Mutating a nanobody against a PqqD family protein

A threonine near the start of a helix marked the center of the site, where all three binding loops of the starting nanobody met. The target was a PqqD family protein from unclassified Theionarchaea. All structures and outcomes described here were predicted by computer, and none was measured experimentally.

Target sequence: MIPERREDVICREEEFGAIIFDPEAGRMHKINKTGLFIWNLCDGKTDVDAIAETLAESEEESSAPVKDAVKAFLKDMNERKLIRWH

Starting nanobody: EVQLVESGGGLVQPGGSLRLSCAASGFTFKLFDMSWVRQAPGKGLEWVATIQGLDDATDYVDSVKGRFTISRDNAKKSLYLQMNSLRAEDTAVYYCAKIDILVLGIDSRGQGTLVTVSS

In silico complex, binder last:
Amino acid sequence: MIPERREDVICREEEFGAIIFDPEAGRMHKINKTGLFIWNLCDGKTDVDAIAETLAESEEESSAPVKDAVKAFLKDMNERKLIRWH
Amino acid sequence: EVQLVESGGGLVQPGGSLRLSCAASGFTFKLFDMSWVRQAPGKGLEWVATIQGLDDATDYVDSVKGRFTISRDNAKKSLYLQMNSLRAEDTAVYYCAKIDILVLGIDSRGQGTLVTVSS
Repeated sequence: MIPERREDVICREEEFGAIIFDPEAGRMHKINKTGLFIWNLCDGKTDVDAIAETLAESEEESSAPVKDAVKAFLKDMNERKLIRWH
Repeated sequence: EVQLVESGGGLVQPGGSLRLSCAASGFTFKLFDMSWVRQAPGKGLEWVATIQGLDDATDYVDSVKGRFTISRDNAKKSLYLQMNSLRAEDTAVYYCAKIDILVLGIDSRGQGTLVTVSS
């Protein structure tokens, strides 16, 4: 499964991570730096496994437990309609 | 299963010091922001300090700045709070808290460790 950010969602980077504004729902969502890293890889071309491998390599962590964190975050983002799946 | 186990609380005199520890398991510790929160007798929860995942940036409630230091050891999956110059108003149960990647508040917390500052 391949996540893609909605084009109309606005992301503003902050020192804690980012604020994601959904103009259609009129809602803001705060994510930490891990969330921002994942969000930037939600490009419609990178699958969940590849996102997790990239994050795990960047942080020198094992891929399997990192994949669990990535999947949980993306599930939350999908429920809030901030991404779509391909 | 996420587990957070606090330790290091006890009875100290005003002006004294304690170091709290929190052992974490069941999640990739480095990816998550971690906080200490406390609850004084008969009061609600008060946020004390946060250390960010990934870059270890820190923030503190004003009343503890300069006295408390939050830190983490990602290799040991442990969170710490060094408390110096303790005052009676610091008396509380201190909880280690995991903050989820989507920042909605406390995702999980431990059972707490009691700190009593009394003459």

Numbering ran sequentially along each chain, without an antibody scheme, making that threonine Thr34. Each mutant was made from, and compared with, the best design so far, called the parent.

1. The first mutant combined T28P in CDR1 with G53A in CDR2. Binder Thr28 had touched target Glu61 and hydrogen-bonded to the Pro65 backbone, while Gly53 had no stable contact. As a result of the pair, predicted affinity increased, and both were kept. Pro28 lay against target Pro65 and Val66, and Ala53 grazed target Asn32, Lys33 and Thr34. Nonpolar packing or stiffer loops may have helped, but neither mutation was tested alone.

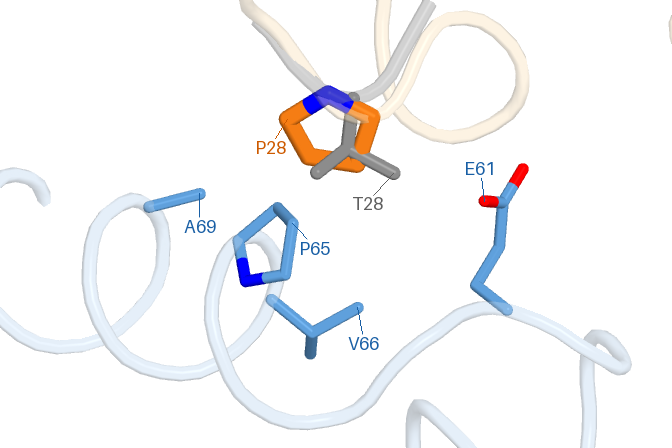
T28P near target Glu61, Pro65 and Val66, with the old side chain gray, the new one orange and target residues blue. In every panel, a dashed line is a polar contact in that particular model; the text follows the consensus of the predictions, so the two can differ.

2. I101Q altered a CDR3 isoleucine that had packed against target Asn32, Thr34 and Phe73 and shared a backbone hydrogen bond with Asn32. The mutation rendered the binder far less potent in predicted binding. No reliable pose emerged, but a polar amide probably suited the surface around Phe73 poorly.

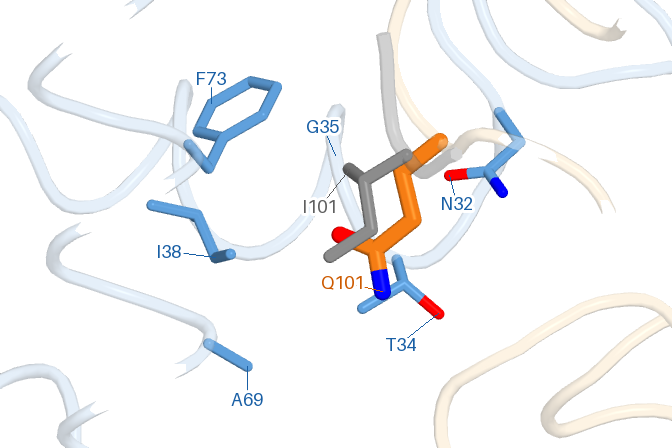
I101Q beside target Asn32, Thr34 and Phe73.

3. I101S and L102Y changed that isoleucine and its neighbor, which had rested on target Phe73 and Arg80. Carrying both, the binder formed a far weaker predicted interaction than the parent. It could not be placed with confidence. Losing the isoleucine's nonpolar bulk was a plausible cause, although the tyrosine may have contributed.

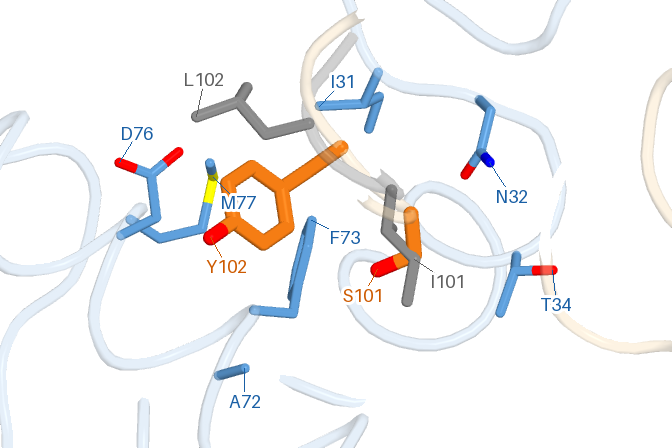
I101S and L102Y with target Asn32, Phe73 and Met77.

4. F29L was paired with L102R. Binder Phe29 had no lasting target contact, whereas Leu102 had touched target Phe73 and Arg80. In summary, the prediction was a setback. Leu29 made no lasting contact either. Arg102 formed a salt bridge with target Asp76 and lay against Met77 and Arg80, whose like charge may have offset that attraction.

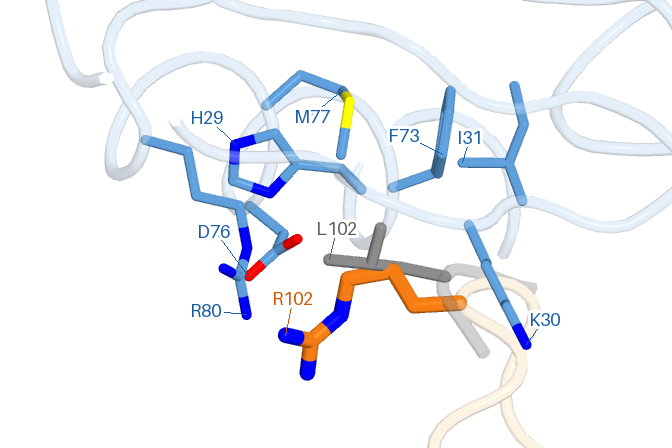
L102R among target Asp76, Met77 and Arg80.

5. L31R replaced a CDR1 leucine that had nestled among target Thr34, Leu55, Glu59 and Val66, its backbone hydrogen-bonded to Asn32 and Thr34. Relative to the parent, it seemed to strongly disfavor complex formation in the model. The pose was uncertain, but a long, charged side chain presumably fitted this largely nonpolar patch badly.

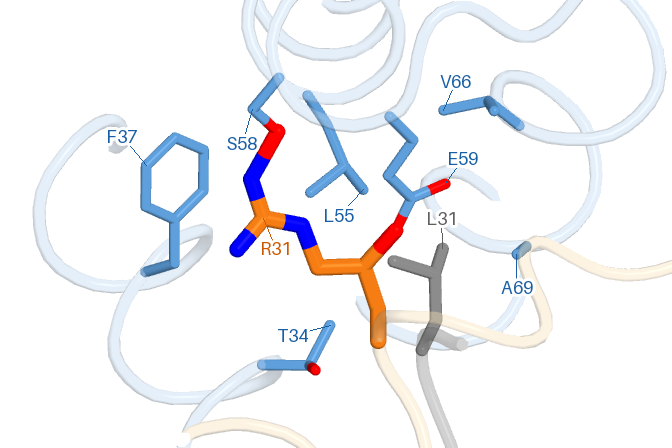
L31R with target Thr34, Leu55 and Val66.

6. K30E reversed the charge of binder Lys30, which had formed a salt bridge with target Glu59. After this mutation, the binder was predicted to bind far more loosely. Glu30 lay against target Glu59 and Glu61, suggesting repulsion between carboxylates. Binder Gln52 also lost its hydrogen bond to the backbone of target Glu15.

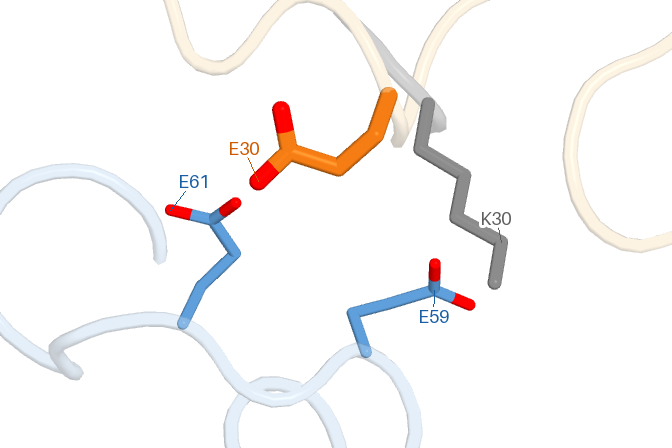
K30E beside target Glu59 and Glu61.

7. F29L was tried alone, changing the CDR1 phenylalanine that lacked stable target contacts. As a result, computed affinity increased, and this mutant became the parent. Leu29 also lacked such contacts, so the interface offered no explanation. The result did implicate L102R in the setback of mutant 4.

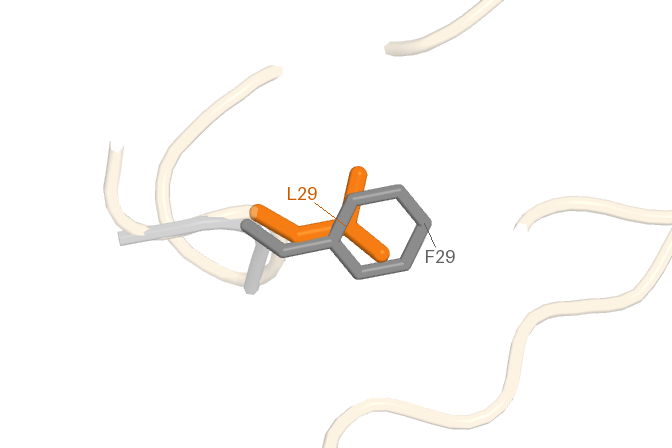
F29L, with no target residue near enough to draw.

8. V103D changed a CDR3 valine that had touched target Lys30 and Ile31 and shared a backbone hydrogen bond with that lysine. The mutation rendered the binder more potent in predicted binding and was carried forward. Asp103 kept the backbone bond, adding a hydrogen bond to target His29 and a salt bridge with Arg80, so the gain probably came from giving these polar groups a partner. Binder Leu102 also reached target Met77, and binder Leu104 reached target Phe16 and Lys30.

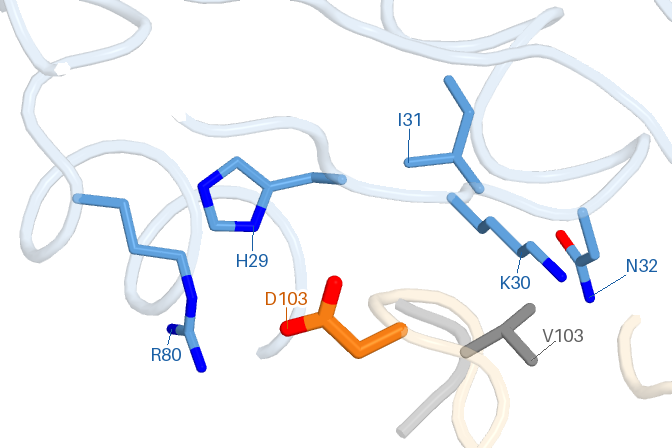
V103D with target His29, Lys30 and Arg80.

9. L31S and L102I came together. Leu31 had packed against target Thr34, Leu55 and Val66, and Leu102 against target His29, Phe73, Asp76, Met77 and Arg80. Carrying both mutations, the binder formed a weaker modelled interaction than the parent. Ser31 traded its packing for a hydrogen bond to target Glu59, which lost its salt bridge with binder Lys30. Ile102 no longer reached His29 or Arg80. Reduced packing at either position could have been responsible.

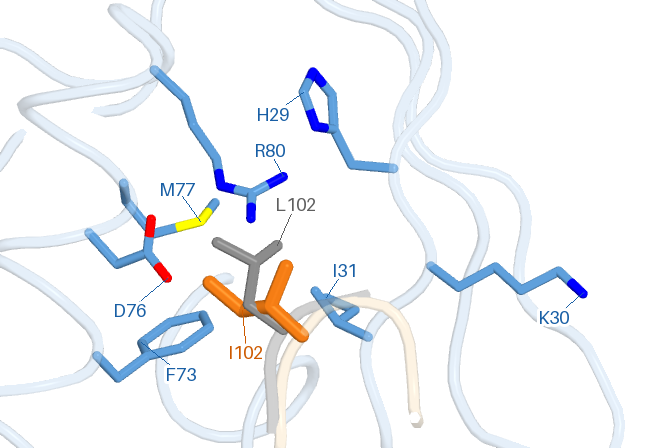
L102I near target Phe73, Asp76 and Met77.

10. L54R and L104Q replaced two leucines, the first lying on target Lys33, Thr34 and Glu59, the second on target Phe16, Lys30, Ile31 and Asn32. Taken together, they were a predicted setback. Arg54 added contact with target Phe37, a hydrogen bond to Ser58 and a salt bridge with Glu59, but Gln104 retained only target Lys30. Lost packing may have outweighed the new polar bonds, though the two effects were not separated.

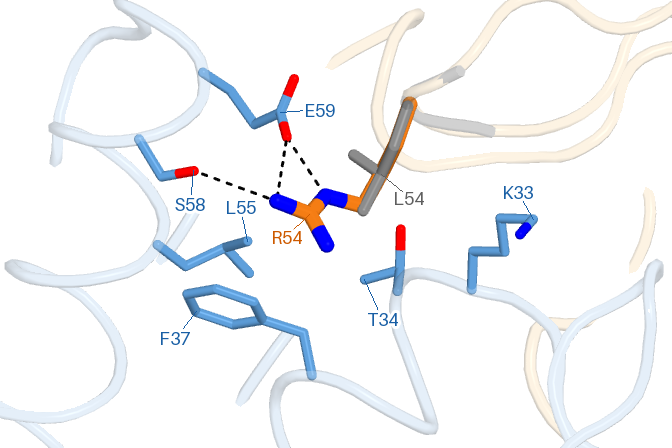
L54R with target Phe37, Ser58 and Glu59.

11. L54I substituted an isomer for the CDR2 leucine touching target Lys33, Thr34 and Glu59. Relative to the parent, it seemed to leave predicted complex formation about unchanged, and it was not kept. Ile54 touched the same residues, suggesting that either branching pattern fitted.

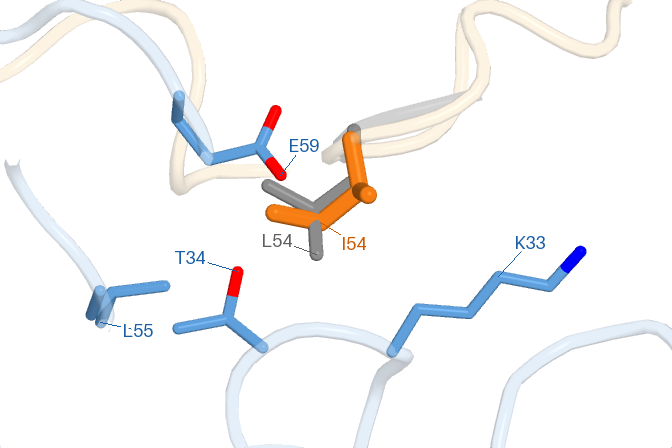
L54I beside target Lys33, Thr34 and Glu59.

12. K30F put an aromatic ring in place of the binder lysine paired with target Glu59. After K30F, the binder was expected to bind much as before, so the parent stayed. Phe30 spread across target Leu55, Glu59, Glu61 and Val66, and binder Asn74 gained a hydrogen bond to Glu59. These contacts may have compensated for the missing salt bridge and for packing lost by binder Phe32 and Leu54.

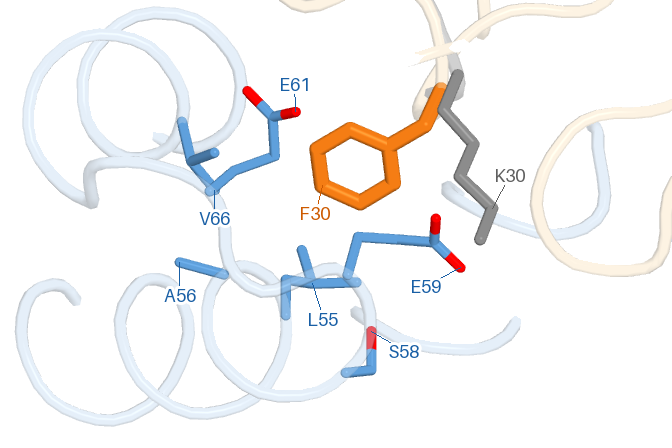
K30F among target Leu55, Glu59, Glu61 and Val66.

13. A53V enlarged the CDR2 alanine that had only brushed target Asn32, Lys33 and Thr34. As a result, predicted affinity decreased sharply. Val53 packed against Lys33, while hydrogen bonds from binder Leu31 to target Asn32 and from binder Gln52 to target Glu15 disappeared. The branched side chain probably needed more room than was available.

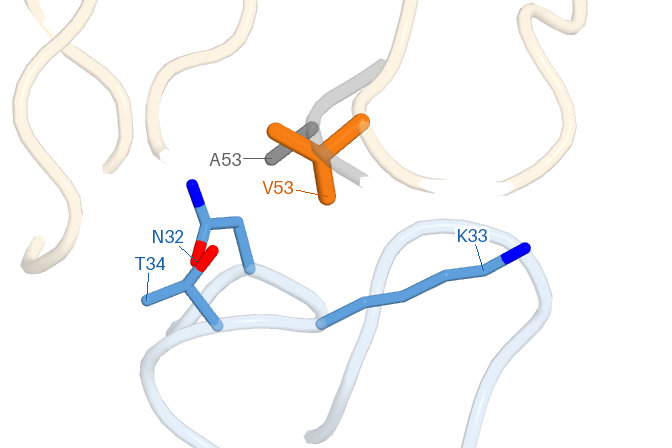
A53V beside target Asn32, Lys33 and Thr34.

14. L31Q placed a neutral amide where leucine had met target Thr34, Leu55 and Val66. It rendered the binder far less potent in computed binding. No dependable pose was found. Alongside L31R, this suggested that the patch needed a nonpolar partner, and that merely avoiding charge was insufficient.

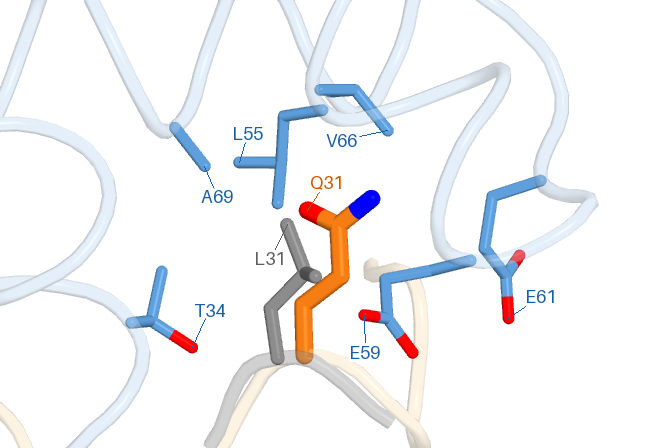
L31Q laid onto the parent's pose, near target Thr34, Leu55 and Val66.

15. L31K changed the same leucine, while D55E lengthened a CDR2 aspartate that had formed a salt bridge with target Lys33. Carrying both, the binder formed a far weaker predicted interaction than the parent. Its placement was unresolved. Earlier mutants made the lysine at position 31 the likelier cause, but D55E was never tested alone.

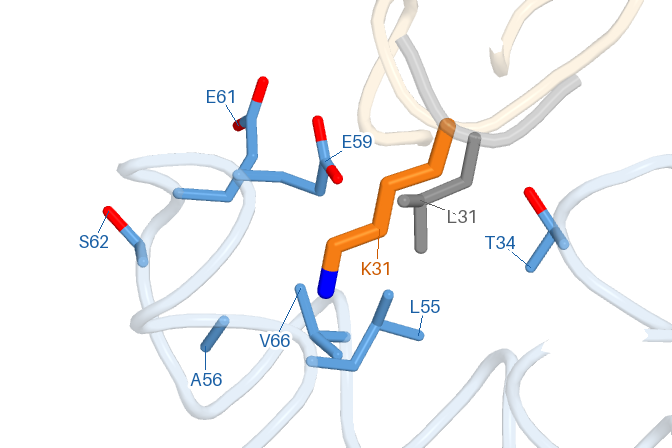
L31K laid onto the parent's pose, near target Thr34, Leu55 and Glu59.

16. D100T removed a CDR3 charge that had no persistent target contact in this parent. In summary, it was a neutral change in the predictions and was not adopted. Thr100 made no persistent contact either, consistent with a peripheral role.

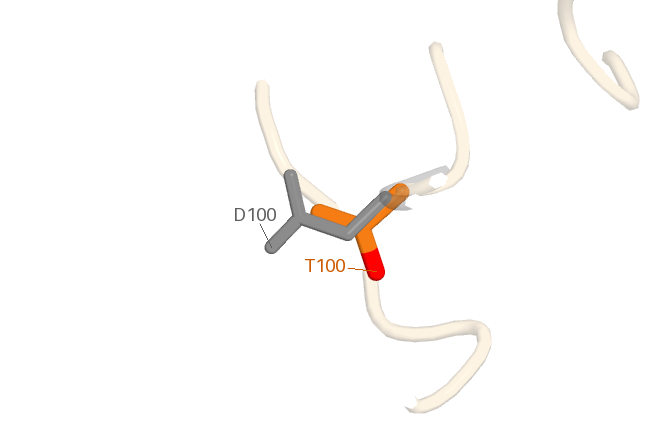
D100T, with no target residue close enough to show.

17. L54Y and L104H introduced rings where Leu54 had touched target Lys33, Thr34 and Glu59, and Leu104 had touched target Phe16, Lys30, Ile31 and Asn32. Relative to the parent, the pair seemed to strongly disfavor modelled complex formation. Tyr54 kept the same partners, but His104 lost Ile31 and Asn32. The two hydrogen bonds lost with A53V vanished again, so either ring may have shifted the loops.

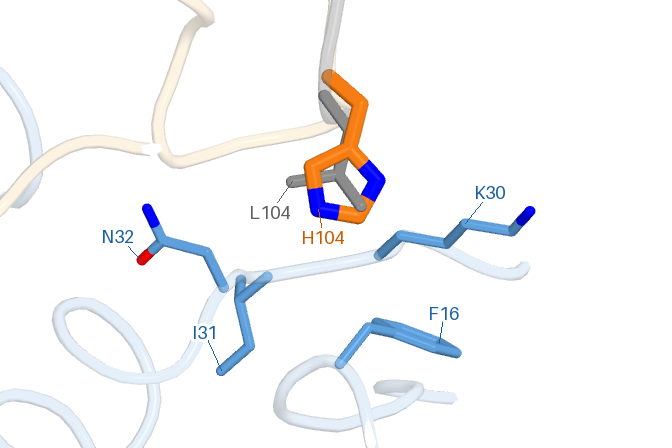
L104H with target Phe16, Lys30, Ile31 and Asn32.

The best design overall was mutant 8, which carried T28P, F29L, G53A and V103D and ranked far above the start in predicted binding.

Final sequence: EVQLVESGGGLVQPGGSLRLSCAASGFPLKLFDMSWVRQAPGKGLEWVATIQALDDATDYVDSVKGRFTISRDNAKKSLYLQMNSLRAEDTAVYYCAKIDILDLGIDSRGQGTLVTVSS

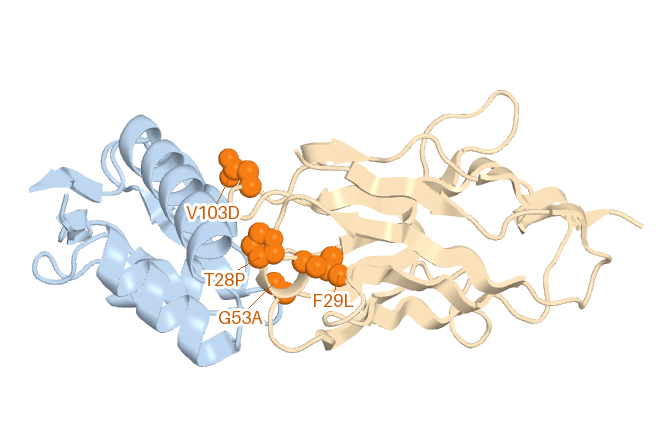
The whole final complex, with the target pale blue, the binder pale orange and side chains that differ from the start as orange spheres.

Against this target, the predictions favored a nonpolar center: binder Leu31 on target Thr34, Leu55 and Val66, and binder Ile101 on target Thr34 and Phe73, supported by backbone hydrogen bonds. Beside it, they preferred aspartate to valine at binder position 103, facing target His29 and Arg80. They also favored leucine at binder position 29 and, as a pair, proline at 28 with alanine at 53. Leucine remained the best-supported choice at 102 and 104, although both were varied only in double mutants. Position 54 accepted leucine or isoleucine, 30 lysine or phenylalanine, and 100 aspartate or threonine. The predictions argued against polar or charged side chains at 31 and 101, extra bulk at 53, arginine at 102 beside target Arg80, and an acid at 30 beside target Glu59 and Glu61.